The starting design is a nanobody modelled against the transcriptional regulator MntR from Desulfovibrionaceae, where it lies across a mostly helical surface. The structures and outcomes described here all come from computation, and none has been measured.

Target sequence: MQKPDVAKQPALTPVLENYLEVIFRIEAKDGAVRASSIADMANVTRSTVTGAVKLLKDMGYVEYSPYSLIYLTDKGKDIGRKIAHRHFVFGAFLEKILMLNPEDADVTACALEHVVPEHIVQRLGEFVLFLKSRPEMWSDWQETFKRENIFKSSHTAATIAETLGGKRRGS

Starting nanobody: QVQLVESGGGLVQSGDSLRLSCTASGRTLSDLLVGWYRQAPGKRRELVADIFPSGFTNYADSVKGRFTISRDNTKDTVYLQMNSLKPEDTAVYYCNAIDLYRDESYWGKGTQVTVSS

Folding the sequences together gives this model.
Amino acid sequence: MQKPDVAKQPALTPVLENYLEVIFRIEAKDGAVRASSIADMANVTRSTVTGAVKLLKDMGYVEYSPYSLIYLTDKGKDIGRKIAHRHFVFGAFLEKILMLNPEDADVTACALEHVVPEHIVQRLGEFVLFLKSRPEMWSDWQETFKRENIFKSSHTAATIAETLGGKRRGS
Amino acid sequence: QVQLVESGGGLVQSGDSLRLSCTASGRTLSDLLVGWYRQAPGKRRELVADIFPSGFTNYADSVKGRFTISRDNTKDTVYLQMNSLKPEDTAVYYCNAIDLYRDESYWGKGTQVTVSS
């Protein structure tokens, strides 16, 4: 097996991958990407965005110049699609199958999407789609989970907190 | 040498359907992230839909509910079913295929889709 390596290019960090994903989402929705839109979505300053975008341009992922919109190159689109897919697969699994709070699922998906090997993401995606093709099994799982608490635990954080007079926070 | 070939484009009326096909030579599509892009006159090329080896699909907001991407591994073909076509869908449609683990991507030459009012 060859070891593909993008020689002469700095490694794409998880932070820069997040910016590519944000740019990808904005481009897909609006057709045009402004630094201010990235800053708003990523909840960072515009100067931070400008620094990241310049790095992404130097790496060949975006087209950018002063007073211009930001556009993904084909290389940038390829990476953005891969990252967005990873986020979607983990989000679907965590929120829809494991029935976790949507915010917890999204935050956790964001953390996972940069560290999980691609072949695992693809296998998880296959499993998610398998379950979706069987809506009766999915509904039965949800009803059983709610009714029977099939993961039973007399020592969960919520149970322990209630026993000691505390209460589990969250949704 | 990997070569992608699109087919199925043409001239249709608003509300009609078309099905585009993408096939490959030199490599199977089943292992690849395959997508359809389109480029209208005077506009940048945009992703329309894609399908991962896992089977997951993504769609541009403008085509959700009207277009369906699918993969037939027995024919090594990826399809884009385009229903309820609108004049704004007029573009050259390109097949693209990406190796998820290597920096390799392939492009077809495109097929014209024209939707008249």

Residues are numbered sequentially along each chain, not by an antibody scheme. The binder's Leu33, Tyr37, Leu47, Asp50 and Asn96 surround target Arg81. Its CDR2 loop reaches the target helices bearing His85 and Gly125, while CDR3 lies near target Asp78, Lys82 and Glu118. Framework residues Arg44 and Arg45 form salt bridges with target Glu63 and Asp74, respectively.

Each trial edits the binder and is compared with the parent, the best design so far.

## Trial 1: Pro53Ala

Problem: Pro53, in CDR2, only grazes target Gln122 and Glu126. What does Pro53Ala do?

Solution: Computed binding goes down sharply, and the variant cannot be placed reliably. Such faint contacts do not explain the loss, though proline's ring may help shape the loop in this parent.

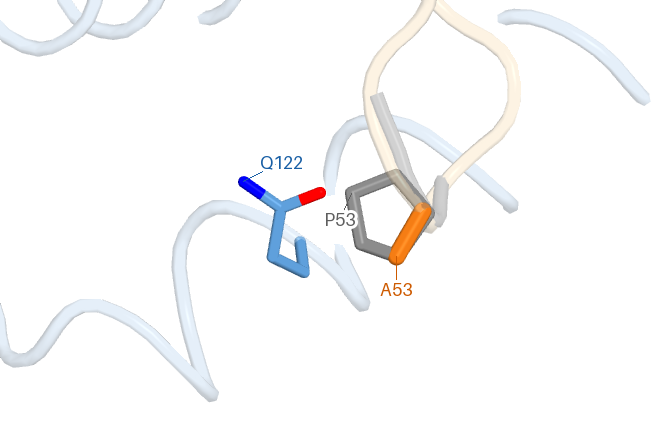
Pro53Ala is overlaid on the parent's pose near target Gln122, with the old side chain gray, the new one orange and target residues blue. These views use one predicted model apiece and draw its polar contacts as dashes; the description keeps to bonds found in a majority of the models.

## Trial 2: Leu100Phe

Problem: Leu100, in CDR3, rests against target Lys82 and Glu118 and makes a backbone hydrogen bond to that lysine. How does Leu100Phe fare?

Solution: It ranks worse, and the parent stays. The pose is uncertain, so no contacts show why the larger aromatic side chain does poorly here.

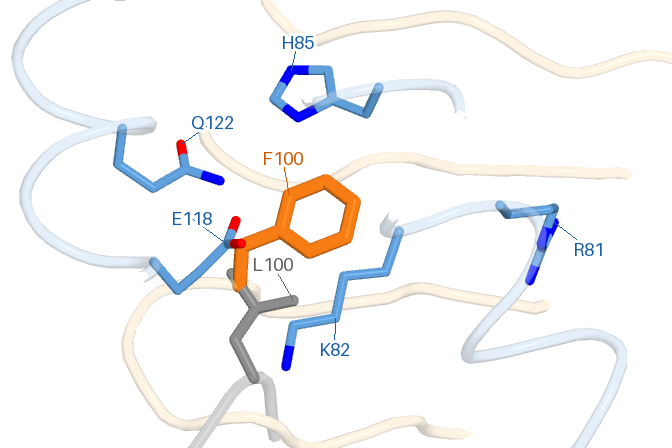
Leu100Phe is shown with target Arg81, Lys82, His85, Glu118 and Gln122.

## Trial 3: Ile98Val + Tyr101Leu

Problem: In CDR3, Ile98 touches target Asp78. Tyr101 lies against target Glu118 and His119, hydrogen bonding to the histidine's backbone. What follows from Ile98Val + Tyr101Leu?

Solution: The pair is predicted to weaken binding and yields no dependable pose. Both side chains shrink and a hydroxyl disappears, but neither edit can be blamed individually.

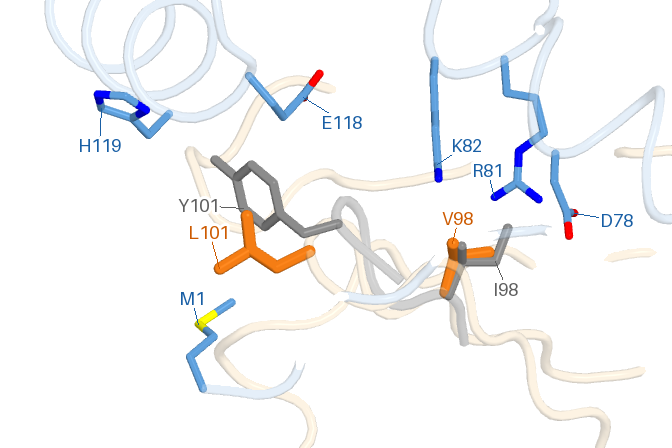
Ile98Val + Tyr101Leu is overlaid on the parent's pose, near target Asp78, Arg81, Lys82, Glu118 and His119.

## Trial 4: Asn58Met + Leu100Phe

Problem: Asn58, in CDR2, has no steady target contact, and Leu100 still meets target Lys82 and Glu118. What does Asn58Met + Leu100Phe do?

Solution: Computed binding goes up, and this becomes the parent. Met58 reaches target Phe24 and Ala84, while Phe100 touches the same residues as the leucine, without the backbone hydrogen bond. Since Leu100Phe alone ranked worse, the gain probably depends on methionine, whose flexible, nonpolar chain suits that hydrophobic patch.

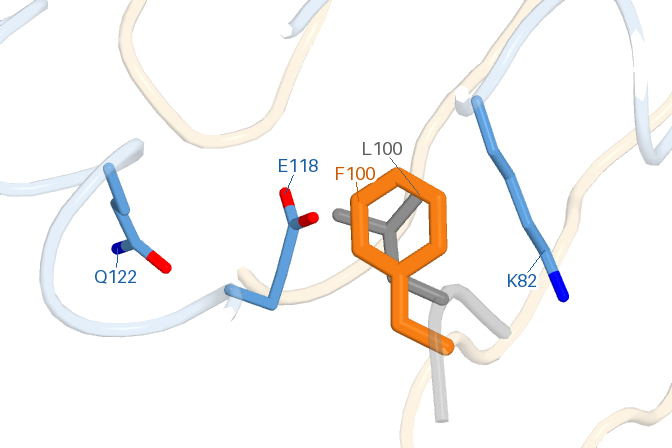
Leu100Phe, one of the two edits, is shown with target Lys82, Glu118 and Gln122.

## Trial 5: Leu33Tyr + Ser54Gln

Problem: Leu33, in CDR1, leans on target Arg81. Ser54, in CDR2, now hydrogen bonds to target His85 and sits against Gln122 and Gly125. How does Leu33Tyr + Ser54Gln compare?

Solution: It ranks far worse, with no convincing placement on the target. Both side chains grow, so crowding is plausible at either site or both.

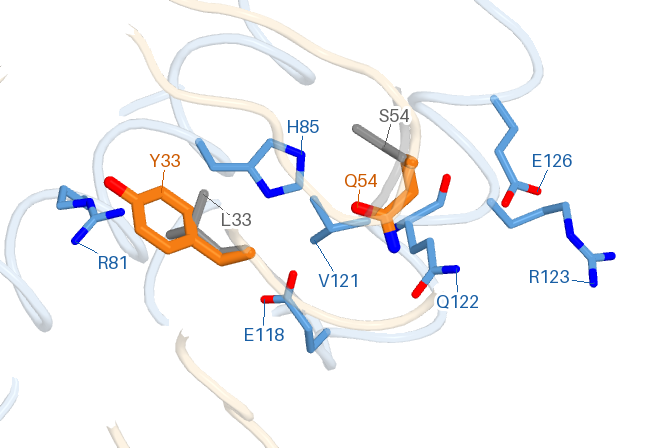
Leu33Tyr + Ser54Gln is overlaid on the parent's pose, with target residues including Arg81, His85, Gln122 and Glu126.

## Trial 6: Pro53Ala + Arg102Leu

Problem: Pro53 now rests on target Gln122, while Arg102, in CDR3, makes no lasting target contact. What is the effect of Pro53Ala + Arg102Leu?

Solution: The pair is predicted to strengthen binding greatly, and both edits carry forward. Ala53 still touches target Gln122 and Leu102 finds no steady partner, so the contacts do not explain the gain. Pro53Ala alone did badly, but in a different parent, which leaves the credit unresolved.

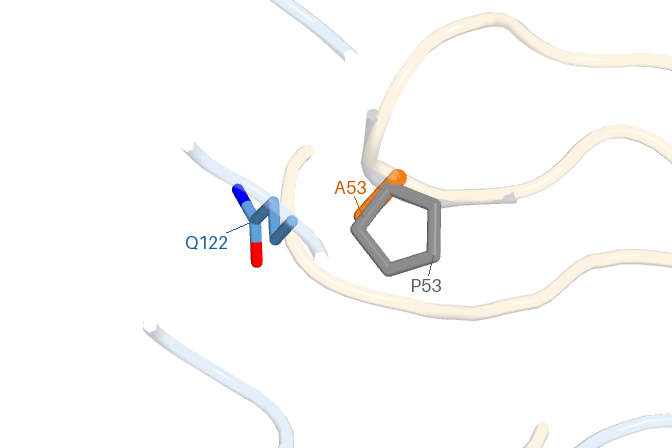
Pro53Ala, one of the two edits, is shown beside target Gln122.

## Trial 7: Asp31Tyr

Problem: Asp31, in CDR1, has no consistent contact with the target. What happens with Asp31Tyr?

Solution: The edit is predicted to be harmful and is dropped. Tyr31 brushes target Gln122, and binder Ser105 gains a hydrogen bond to target Asp78. These additions do not account for the decline, and show that new contacts need not improve a design.

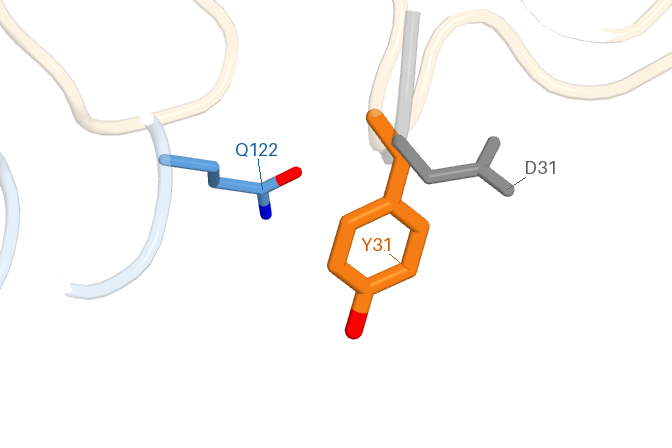
Asp31Tyr is shown near target Gln122.

## Trial 8: Tyr101Met

Problem: In this parent, Tyr101 does not touch the target steadily. How does Tyr101Met rank?

Solution: It ranks about the same, so tyrosine stays. Met101 has no steady contact either, and binder Phe100 loses touch with target Glu118. The aromatic ring at 101 seems to contribute little here.

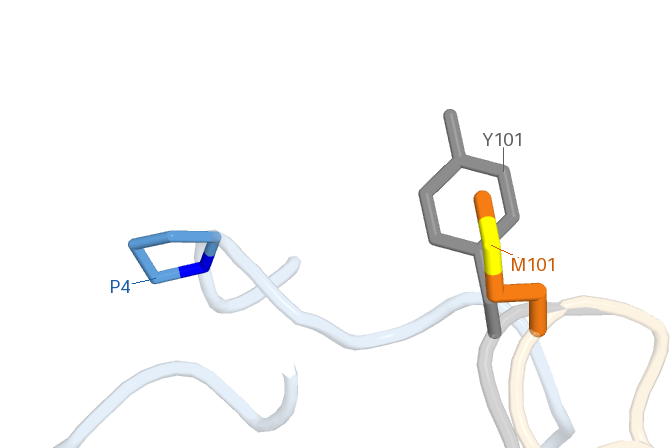
Tyr101Met is shown with target Pro4.

## Trial 9: Phe56His

Problem: Phe56, in CDR2, sits among target His85, Phe88, Val89, Ala92, Gly125, Val128 and Leu129. What does Phe56His do?

Solution: Computed binding falls steeply, and the pose becomes unreliable. Histidine is also aromatic, but smaller and polar. This largely hydrophobic pocket probably offers little to repay stripping water from its ring nitrogens.

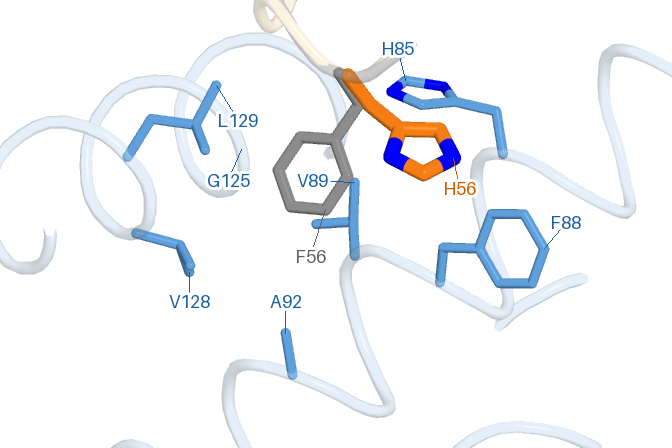
Phe56His is overlaid on the parent's pose among target His85, Phe88, Val89, Ala92, Gly125, Val128 and Leu129.

## Trial 10: Leu33Thr

Problem: Leu33 lies against target Arg81. What comes of Leu33Thr?

Solution: The edit is predicted to be helpful and gives the new parent. Thr33 only skims target Arg81, but binder Phe100 now reaches that arginine. Binder Asp61, in the framework, gains a backbone-to-backbone hydrogen bond with target Ala28 and a contact with target Lys29. The smaller side chain may let the nanobody settle differently, which would also fit the poor showing of the pair containing Tyr33.

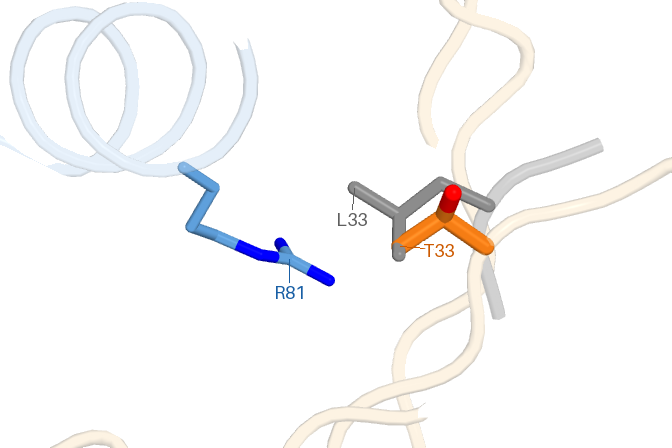
Leu33Thr is shown beside target Arg81.

## Trial 11: Tyr101Asp

Problem: Tyr101 is again in contact with target Glu118 and His119. How does Tyr101Asp compare?

Solution: The edit is predicted to be harmless, but brings no gain and is not kept. Asp101 touches only target Glu118. Binder Leu47 and Phe52 lose contact with target Arg81, as does binder Met58 with target Ala84. With both methionine and aspartate tolerated, position 101 appears undemanding.

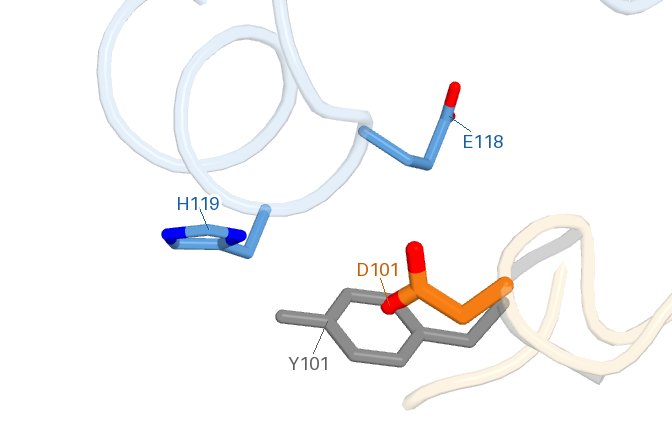
Tyr101Asp is shown with target Glu118 and His119.

## Trial 12: Phe52Ser

Problem: Phe52, in CDR2, presses against target Arg81 and His85. What is the effect of Phe52Ser?

Solution: The variant ranks much worse and has no trustworthy pose. An aromatic ring offers a broad surface to arginine and histidine side chains, which the small, polar serine probably cannot replace.

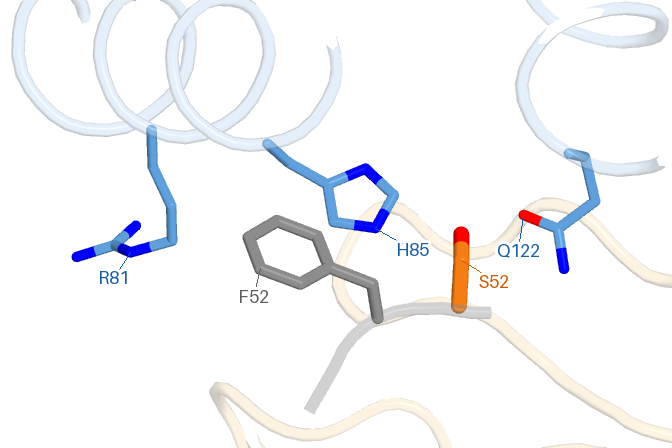
Phe52Ser is shown with target Arg81, His85 and Gln122.

## Trial 13: Ser54Arg

Problem: Ser54 hydrogen bonds to target His85 and lies against target Gly125. How does Ser54Arg fare?

Solution: It is predicted to weaken binding severely, and its placement is uncertain. Glycine lets the binder come close to the target helix, probably leaving too little room for arginine. The earlier pair containing Gln54 fits this reading, although losing serine's hydrogen bond could also matter.

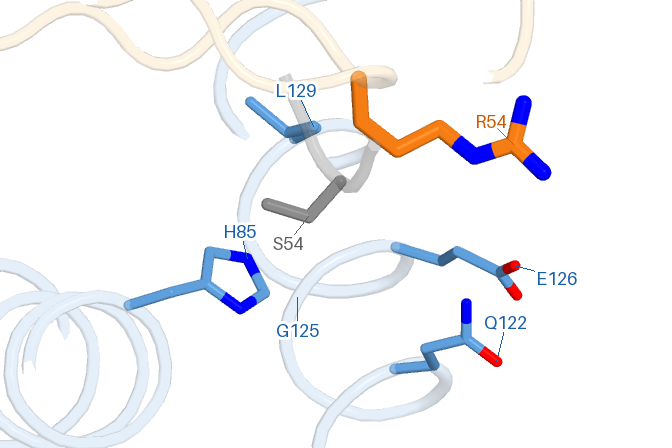
Ser54Arg is shown with target His85, Gln122, Gly125, Glu126 and Leu129.

## Trial 14: Asp50Phe + Ser105Ala

Problem: Asp50, in CDR2, forms a salt bridge with target Arg81, and Ser105, in CDR3, lightly touches target Asp78. What does Asp50Phe + Ser105Ala do?

Solution: Computed binding goes far down. The nanobody adopts a different pose, with Phe50 against target Leu129 and Ala105 lacking a steady contact. Loss of the salt bridge is a plausible cause, but this trial cannot separate the edits.

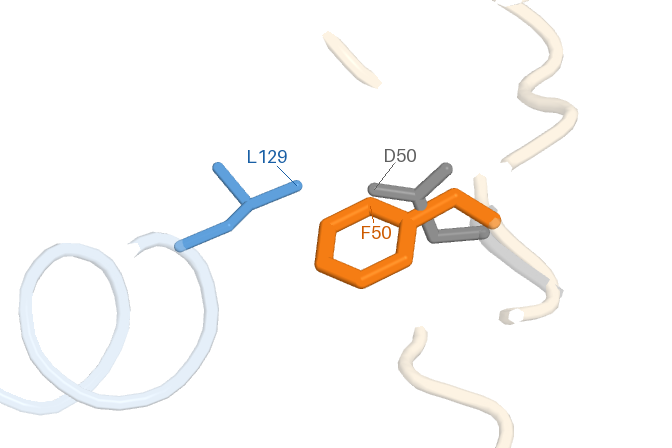
Asp50Phe is shown near target Leu129, with the parent overlaid on the new pose.

## Trial 15: Asp50Asn

Problem: The parent's Asp50 pairs with target Arg81. What follows from Asp50Asn?

Solution: The edit is predicted to be very harmful, and no reliable pose emerges. Asparagine keeps nearly the same shape but has no charge, suggesting that the negative charge itself matters. The result with Phe50 agrees.

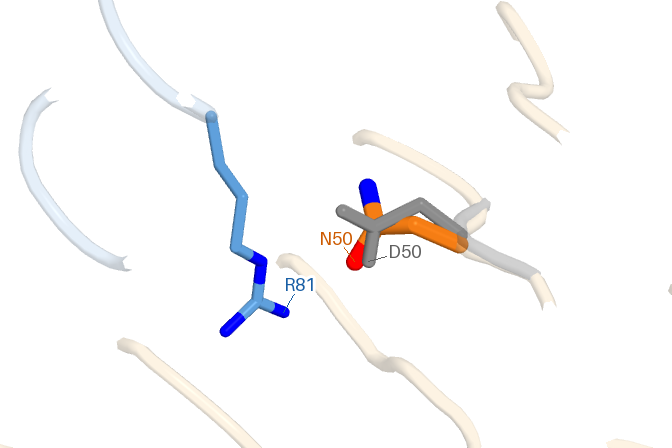
Asp50Asn is overlaid on the parent's pose beside target Arg81.

## Trial 16: Asn96Val

Problem: Asn96, in CDR3, hydrogen bonds to target Arg81. How does Asn96Val rank?

Solution: It ranks far below the parent. Val96 scarcely reaches target Arg81, and that arginine also loses its hydrogen bond from binder Tyr37 and its contact with binder Leu47. Valine's side chain cannot accept a hydrogen bond, so asparagine may be holding the arginine in place for its other partners.

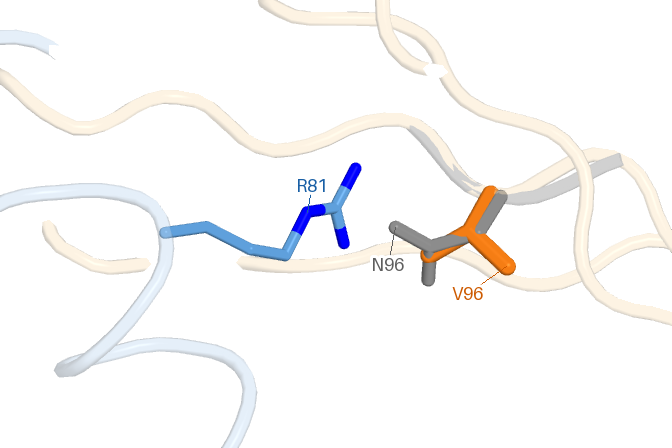
Asn96Val is shown beside target Arg81.

## What the target wants

The best design comes from trial 10 and carries Leu33Thr + Pro53Ala + Asn58Met + Leu100Phe + Arg102Leu. It ranks far better than the start, and its interface is predicted with confidence.

Final nanobody: QVQLVESGGGLVQSGDSLRLSCTASGRTLSDLTVGWYRQAPGKRRELVADIFASGFTMYADSVKGRFTISRDNTKDTVYLQMNSLKPEDTAVYYCNAIDFYLDESYWGKGTQVTVSS

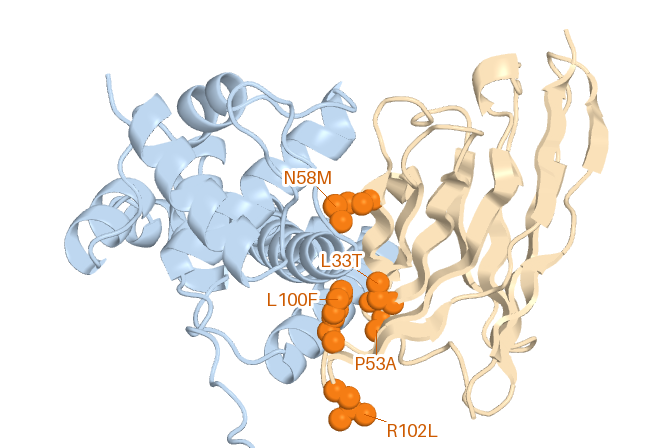
The final complex is shown with the target pale blue, the binder pale orange and side chains that differ from the start as orange spheres.

The predictions favor a binder organized around target Arg81, with a negative charge at 50, a hydrogen-bonding asparagine at 96, an aromatic ring at 52 and the smaller threonine in place of leucine at 33. They also favor nonpolar side chains on the target's hydrophobic surfaces: binder Phe56 in the pocket lined by target Phe88, Val89, Ala92, Val128 and Leu129, and binder Met58 against target Phe24, Ala84 and Phe88. Between target His85 and Gly125, they favor a small hydrogen-bonding serine at binder position 54.

The binder's Tyr37, Arg44, Arg45 and Leu47 also contact the target, but were never varied. Its Ala53, Phe100 and Leu102 succeeded only in combinations, and position 101 tolerates quite different side chains. The predictions argue against neutralizing position 50, shrinking 52 to serine, enlarging 54, putting a polar ring at 56, placing tyrosine at 31 or removing the hydrogen bond at 96.